# Single edits to a minibinder against a DUF1476 family protein

A lone phenylalanine marked one edge of the site on the target, a DUF1476 family protein from Hyphomicrobiales. Acidic residues lay nearby, and the site continued across a largely nonpolar helical face to the N-terminal loop.

Target sequence: MQLHLHEPQSMHAPPASWCPDEDTRDHVLARRNVLAALWAGGLMGLSGAPLTAYAVEVHLADFEAPGDADVVDKITADLHRAGLPARPSEVRSRLNAFHREALTQTHATD

Starting binder, 67 residues: QEADDEDLSDEERRQRRRRYRRLLRFLAILFEIMRDRMRRAGASDDEIAELRAELERLAEEVERAFQ

The predicted pose of the binder on its target:
Amino acid sequence: MQLHLHEPQSMHAPPASWCPDEDTRDHVLARRNVLAALWAGGLMGLSGAPLTAYAVEVHLADFEAPGDADVVDKITADLHRAGLPARPSEVRSRLNAFHREALTQTHATD
Amino acid sequence: QEADDEDLSDEERRQRRRRYRRLLRFLAILFEIMRDRMRRAGASDDEIAELRAELERLAEEVERAFQ
Repeated sequence: MQLHLHEPQSMHAPPASWCPDEDTRDHVLARRNVLAALWAGGLMGLSGAPLTAYAVEVHLADFEAPGDADVVDKITADLHRAGLPARPSEVRSRLNAFHREALTQTHATD
Repeated sequence: QEADDEDLSDEERRQRRRRYRRLLRFLAILFEIMRDRMRRAGASDDEIAELRAELERLAEEVERAFQ
């Protein structure tokens, strides 16, 4: 399924700094963030629209700074707010595992 | 509106479009993964259609936010 969205035709014309590796990285990170959000949202009992909204929030946290510290911090805080035990190191370990899974899924489907 | 676009640098406009594309791609991947998990759990076609409608509504909200 592909969402109905408008994209300017000139997006296929590369800018001076265009790089296919950036698109691959963005795909891997998006998939990682989906996996992480579904895991954490599942622990919090979210489903349906609340879960999809949560997943968007997780992905938006990744826009703040280089690296994944903002995603780790957000998920850790969210789990705490839901009354669930969570250490930042455990959330990071999970996020790293989701990153490896996302790499496999992106490359396996090529 | 056009004046606002002209006030942004070329790099800022490129970055905004890239973030918009990243978020749309994220929603497509979210649908793919959630649909597959729901099907394995026995979800009906109607339940999957509701998921698609929810993600389409979110995409519309994203589009408005990036306007």

All structures and binding effects described here were predicted by a model, and none was measured in an experiment.

The binder met the target mainly through its first helix, with support from the second. Each mutant was made from and compared with the baseline, the best design up to that point, and an edit was carried forward only if the mutant ranked higher.

## 1. E54Q

Glu54, in the binder's second helix, rested against target Ala49. With glutamine in its place, the mutant ranked level with the baseline. Gln54 kept the contact and added a hydrogen bond to the Ala49 backbone, which apparently brought no net benefit.

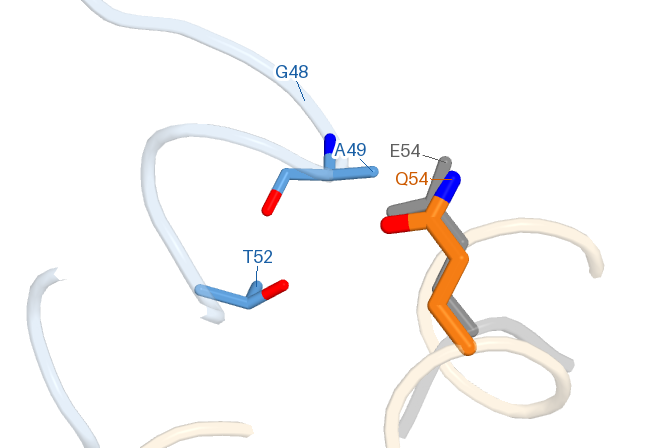
E54Q, with the old side chain in gray, the new one in orange and target Gly48, Ala49 and Thr52 in blue. Dashes in these pictures mark polar contacts in a single prediction; some don't hold up in repeat predictions, and the text doesn't count them.

## 2. F31W

Phe31, in the binder's first helix, had no lasting contact with the target. Tryptophan was expected to enhance affinity, and this mutant became the baseline. Trp31 lay against Leu5 in the target's N-terminal loop, while binder Leu23 gained contact with target Phe63. The larger indole ring probably reached nonpolar surface that the phenyl ring could not.

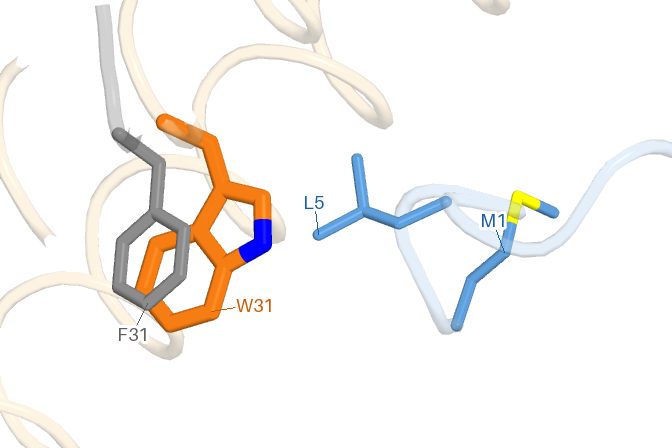
F31W with target Met1 and Leu5.

## 3. R22A

The binder's Arg22 extended from the first helix along target Asp26 and Phe63. Cutting it back to alanine made the design less likely to bind, by the model. Ala22 only grazed target His59. Binder Ile33 gained contact with target Leu35, but binder Arg18 lost its salt bridge to target Asp26, and binder Leu23 parted from target Leu60. The long, positive side chain may have helped seat this end of the helix on the acidic patch.

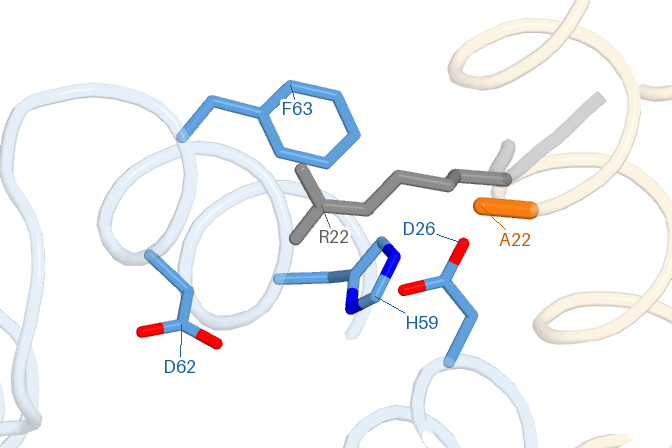
R22A with target Asp26, His59, Asp62 and Phe63.

## 4. E54Q

Binder Glu54, still against target Ala49, was again changed to glutamine, now with Trp31 present. The mutant ranked lower. Gln54 stayed on Ala49 and formed hydrogen bonds to its backbone and to target Thr52. These contacts did not explain the decline, and added hydrogen bonds were evidently no guarantee of a better prediction.

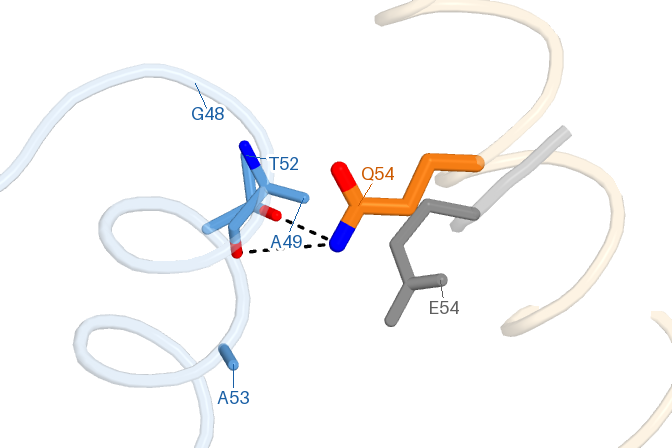
E54Q with target Gly48, Ala49, Thr52 and Ala53.

## 5. E32R

Glu32, in the binder's first helix, formed a salt bridge with target Arg31. Reversing its charge with arginine was expected to reduce affinity. Arg32 merely brushed target His27, the binder shifted on the target, and binder Arg18 lost its salt bridges to target Glu22 and Asp26. Removing the acidic partner of Arg31 was the likely cause.

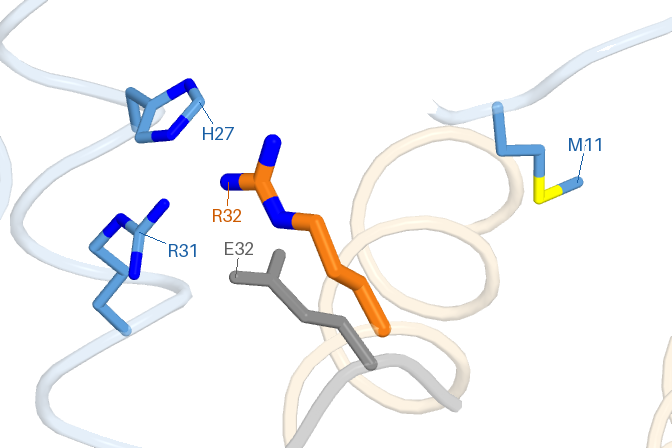
E32R with target Met11, His27 and Arg31.

## 6. F26I

Binder Phe26 projected from the first helix into a pocket lined by target Ala30, Asn33, Val34, Ala55, Val56 and His59. The isoleucine mutant ranked far below the baseline. Ile26 reached only Ala30, Val34 and His59, and the binder moved, its Ile33 replacing its Arg37 against target Leu38. The smaller, branched side chain probably could not span the pocket as the flat ring had.

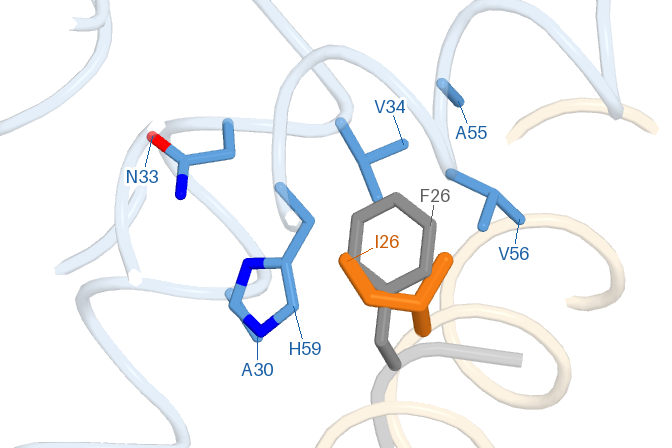
F26I among target Ala30, Asn33, Val34, Ala55, Val56 and His59.

## 7. L27V

In the baseline, Leu27 of the binder's first helix made only glancing contact with target Val56. Shortening it to valine left predicted affinity about the same. Val27 had no consistent partner, while binder Ile33 picked up target Leu35. The leucine's extra reach seemed to contribute little.

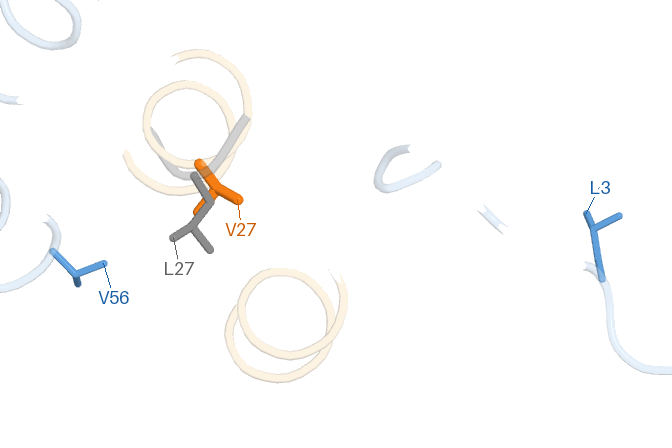
L27V with target Leu3 and Val56.

## 8. E60K

Glu60, in the binder's second helix, did not engage the target steadily. By the model, the lysine mutant was about as likely to bind as the baseline. Lys60 also stayed free, which probably explained why the opposite charge was tolerated. Elsewhere, binder Ala28 gained contact with target Leu5, and binder Leu23 lost contact with target Phe63.

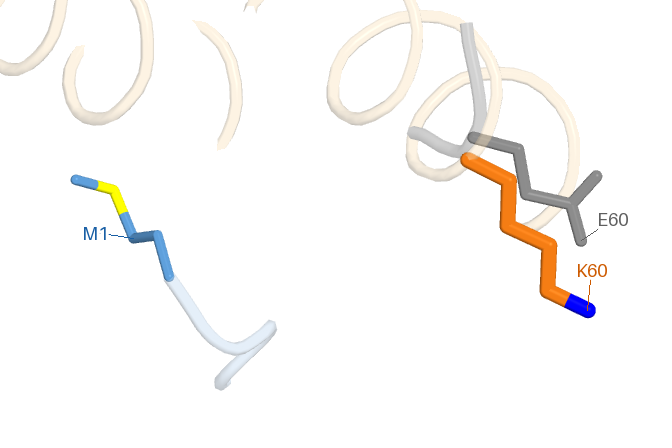
E60K with target Met1.

## 9. R25Y

Arg25, in the binder's first helix, formed a salt bridge with target Asp23 and leaned on target His27. Tyrosine at this position ranked lower. Tyr25 hydrogen-bonded to Asp23 and lay against target Asp23, Asp26 and His27, and binder Arg22 gained a salt bridge to target Asp62. Despite these contacts, a neutral ring appeared to suit the acidic patch less well than a positive charge.

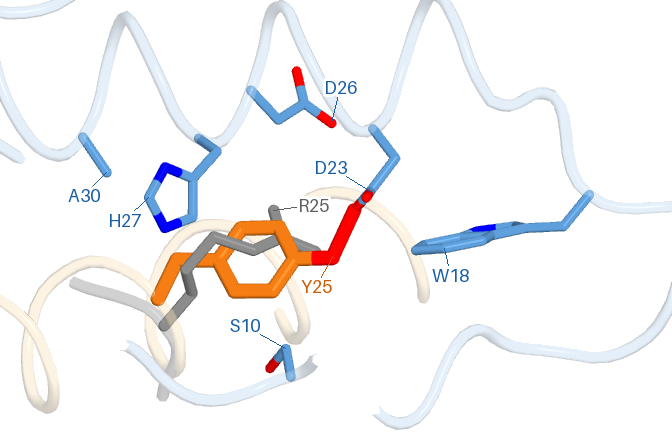
R25Y with target residues including Asp23, Asp26 and His27.

## 10. R19M

Binder Arg19, in the first helix, lay against target Phe63 and hydrogen-bonded to its backbone. Methionine made the design more likely to bind, by the model, and F31W+R19M became the baseline. Met19 gave up the hydrogen bond but stayed on Phe63, and binder Arg25 gained a hydrogen bond to the backbone of target Asp23. A flexible, nonpolar side chain was plausibly a better partner for the aromatic ring, since it carried no charge to strip of water.

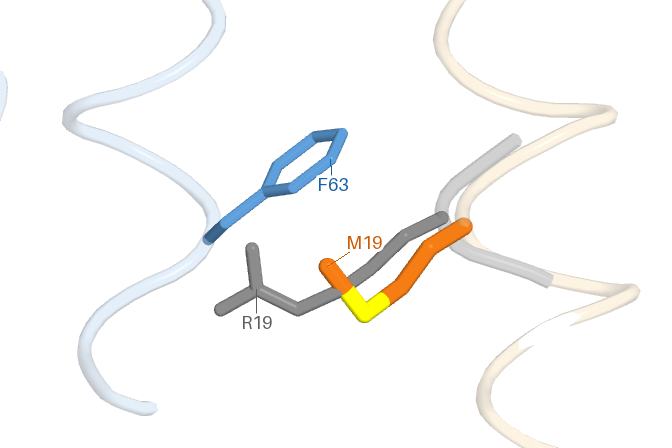
R19M with target Phe63.

## 11. A3M

Ala3 sat in a loop near the binder's N-terminus, with no persistent target contact. Exchanging it for methionine left the ranking essentially unchanged. Met3 likewise found no partner, probably because it was too far from the site, although binder Ile33 gained contact with target Leu35.

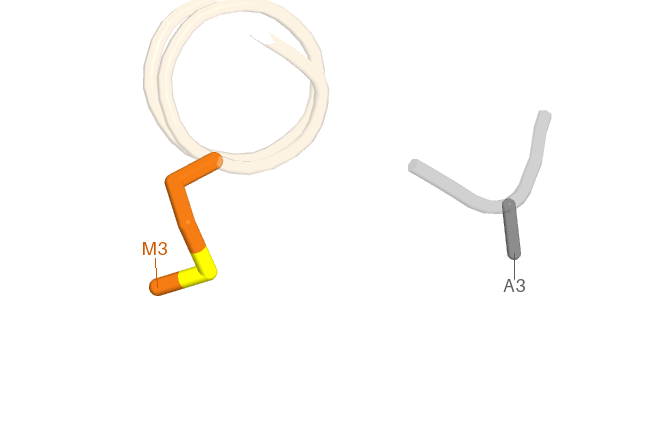
A3M, with the earlier binder superimposed on the new pose and no target residue near enough to draw.

## 12. R22F

Binder Arg22 lay along target Asp26 and Phe63 and had a backbone hydrogen bond with target His59. Substituting phenylalanine was expected to reduce affinity. Phe22 touched only His59, and binder Leu23 lost contact with Phe63. As both alanine and a bulky ring had fallen short, this position probably depended on the charge and reach of arginine.

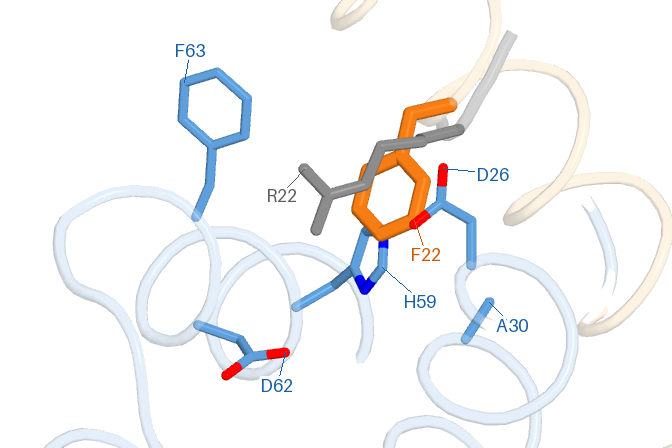
R22F with target Asp26, Ala30, His59, Asp62 and Phe63.

## 13. E32L

Binder Glu32, the salt-bridge partner of target Arg31, was changed to leucine. By the model, the mutant was far less likely to bind. Leu32 made no lasting contact, and the binder changed position. Its Arg25 lost the hydrogen bond to the target Asp23 backbone, and its Ile29 left target Val34. Together with E32R, this suggested that the salt bridge helped hold the first helix in place.

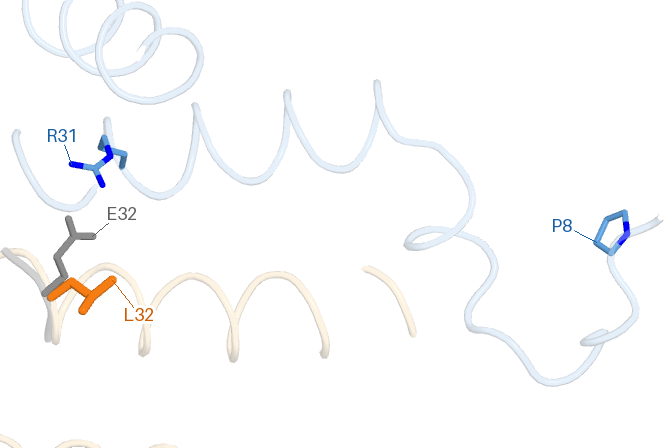
E32L with target Pro8 and Arg31.

## 14. E54D

Binder Glu54, beside target Ala49, was shortened to aspartate. No appreciable change in affinity was expected. Asp54 kept both the negative charge and the Ala49 contact, so side-chain length seemed to matter little here.

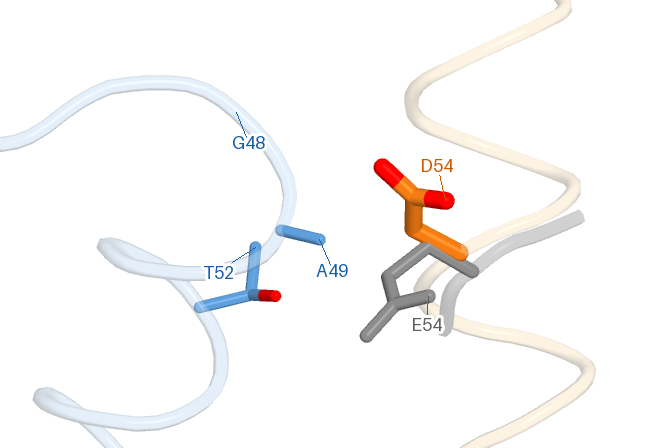
E54D with target Gly48, Ala49 and Thr52.

## 15. E60D

Aspartate replaced binder Glu60, which had no regular partner on the target. The mutant ranked alongside the baseline. Asp60 was equally unengaged, although binder Arg25 lost its hydrogen bond to the target Asp23 backbone. As with E60K, the position appeared to lie outside the working interface.

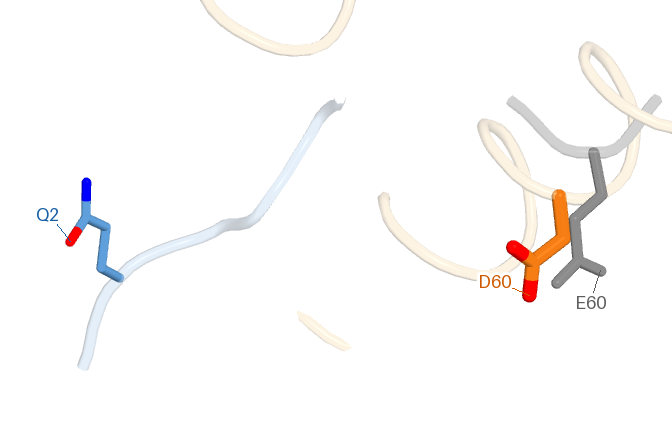
E60D with target Gln2.

## 16. A28Y

Ala28, in the binder's first helix, skimmed target His4 and Leu5. With tyrosine there, the modelled likelihood of binding was about the same. Tyr28 settled against His4, but contact with this possibly mobile loop residue seemed to add little.

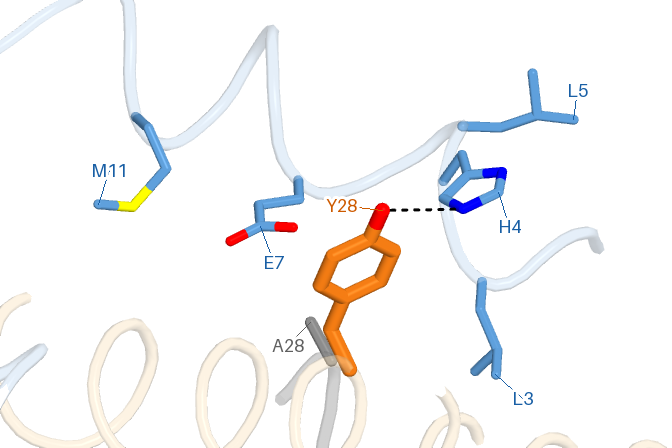
A28Y with target Leu3, His4, Leu5, Glu7 and Met11.

## 17. L51Q

The binder's Leu51, in the second helix, lightly touched target Thr52. The glutamine mutant ranked lower. Gln51 made only faint contact with target Gly48 and Thr52, so the interface offered no clear explanation. A polar side chain may have disturbed the binder's own nonpolar packing.

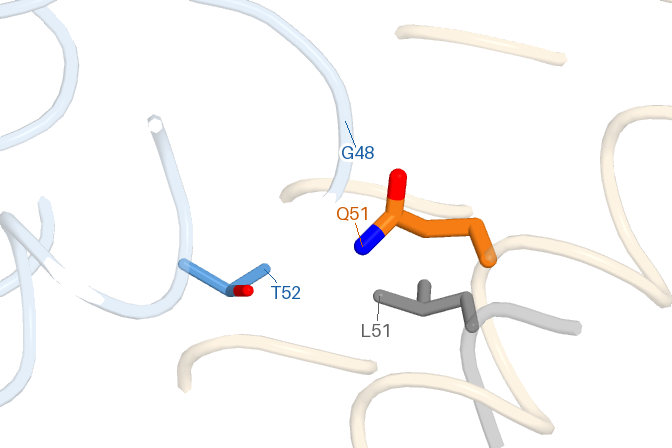
L51Q with target Gly48 and Thr52.

## Final design

The best design was F31W+R19M, which ranked higher than the starting binder and had a confidently predicted interface.

Final sequence: QEADDEDLSDEERRQRRRMYRRLLRFLAILWEIMRDRMRRAGASDDEIAELRAELERLAEEVERAFQ

In its modelled complex, binder Met19, Arg22 and Leu23 gathered around target Phe63. At the target's N-terminal loop, binder Trp31 lay against Leu5 and hydrogen-bonded to its backbone, while binder Arg52 hydrogen-bonded to target His6.

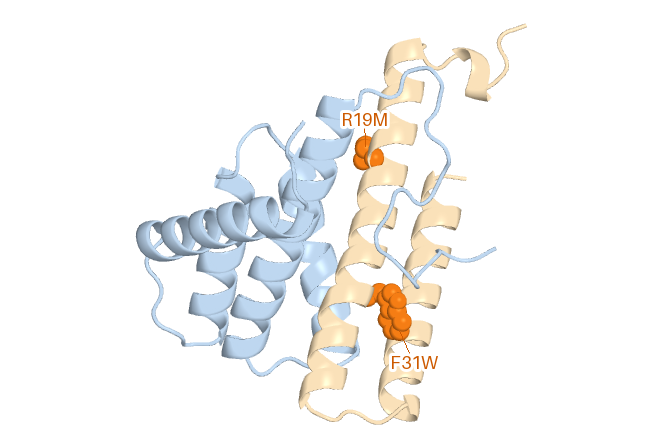
The final complex, with the target in pale blue, the binder in pale orange and the side chains of binder Met19 and Trp31 as orange spheres.

## What the target wants from a binder

The predictions favored a first helix with a nonpolar center flanked by complementary charges. At the center, the aromatic ring of binder Phe26 filled the pocket between target Val34 and His59. Binder Ile29, Leu30, Ile33 and Met34 extended this nonpolar face, although none was edited. On one flank, the model preferred acidic binder Glu32 opposite target Arg31. On the other, it preferred binder Arg22 and Arg25 facing the acidic patch around target Asp23 and Asp26.

The predicted gains came at the rim, from methionine at binder position 19 against target Phe63 and tryptophan at position 31 against target Leu5. Binder positions 3, 27, 28 and 60 tolerated the edits tried without benefit. Position 54 accepted either acidic residue, whereas glutamine ranked level or lower despite its added hydrogen bonds.

The predictions argued most strongly against replacing the ring of binder Phe26 with a smaller branched side chain and against removing the negative charge of binder Glu32. They also disfavored uncharged replacements for binder Arg22 and Arg25, and polar glutamine in place of binder Leu51.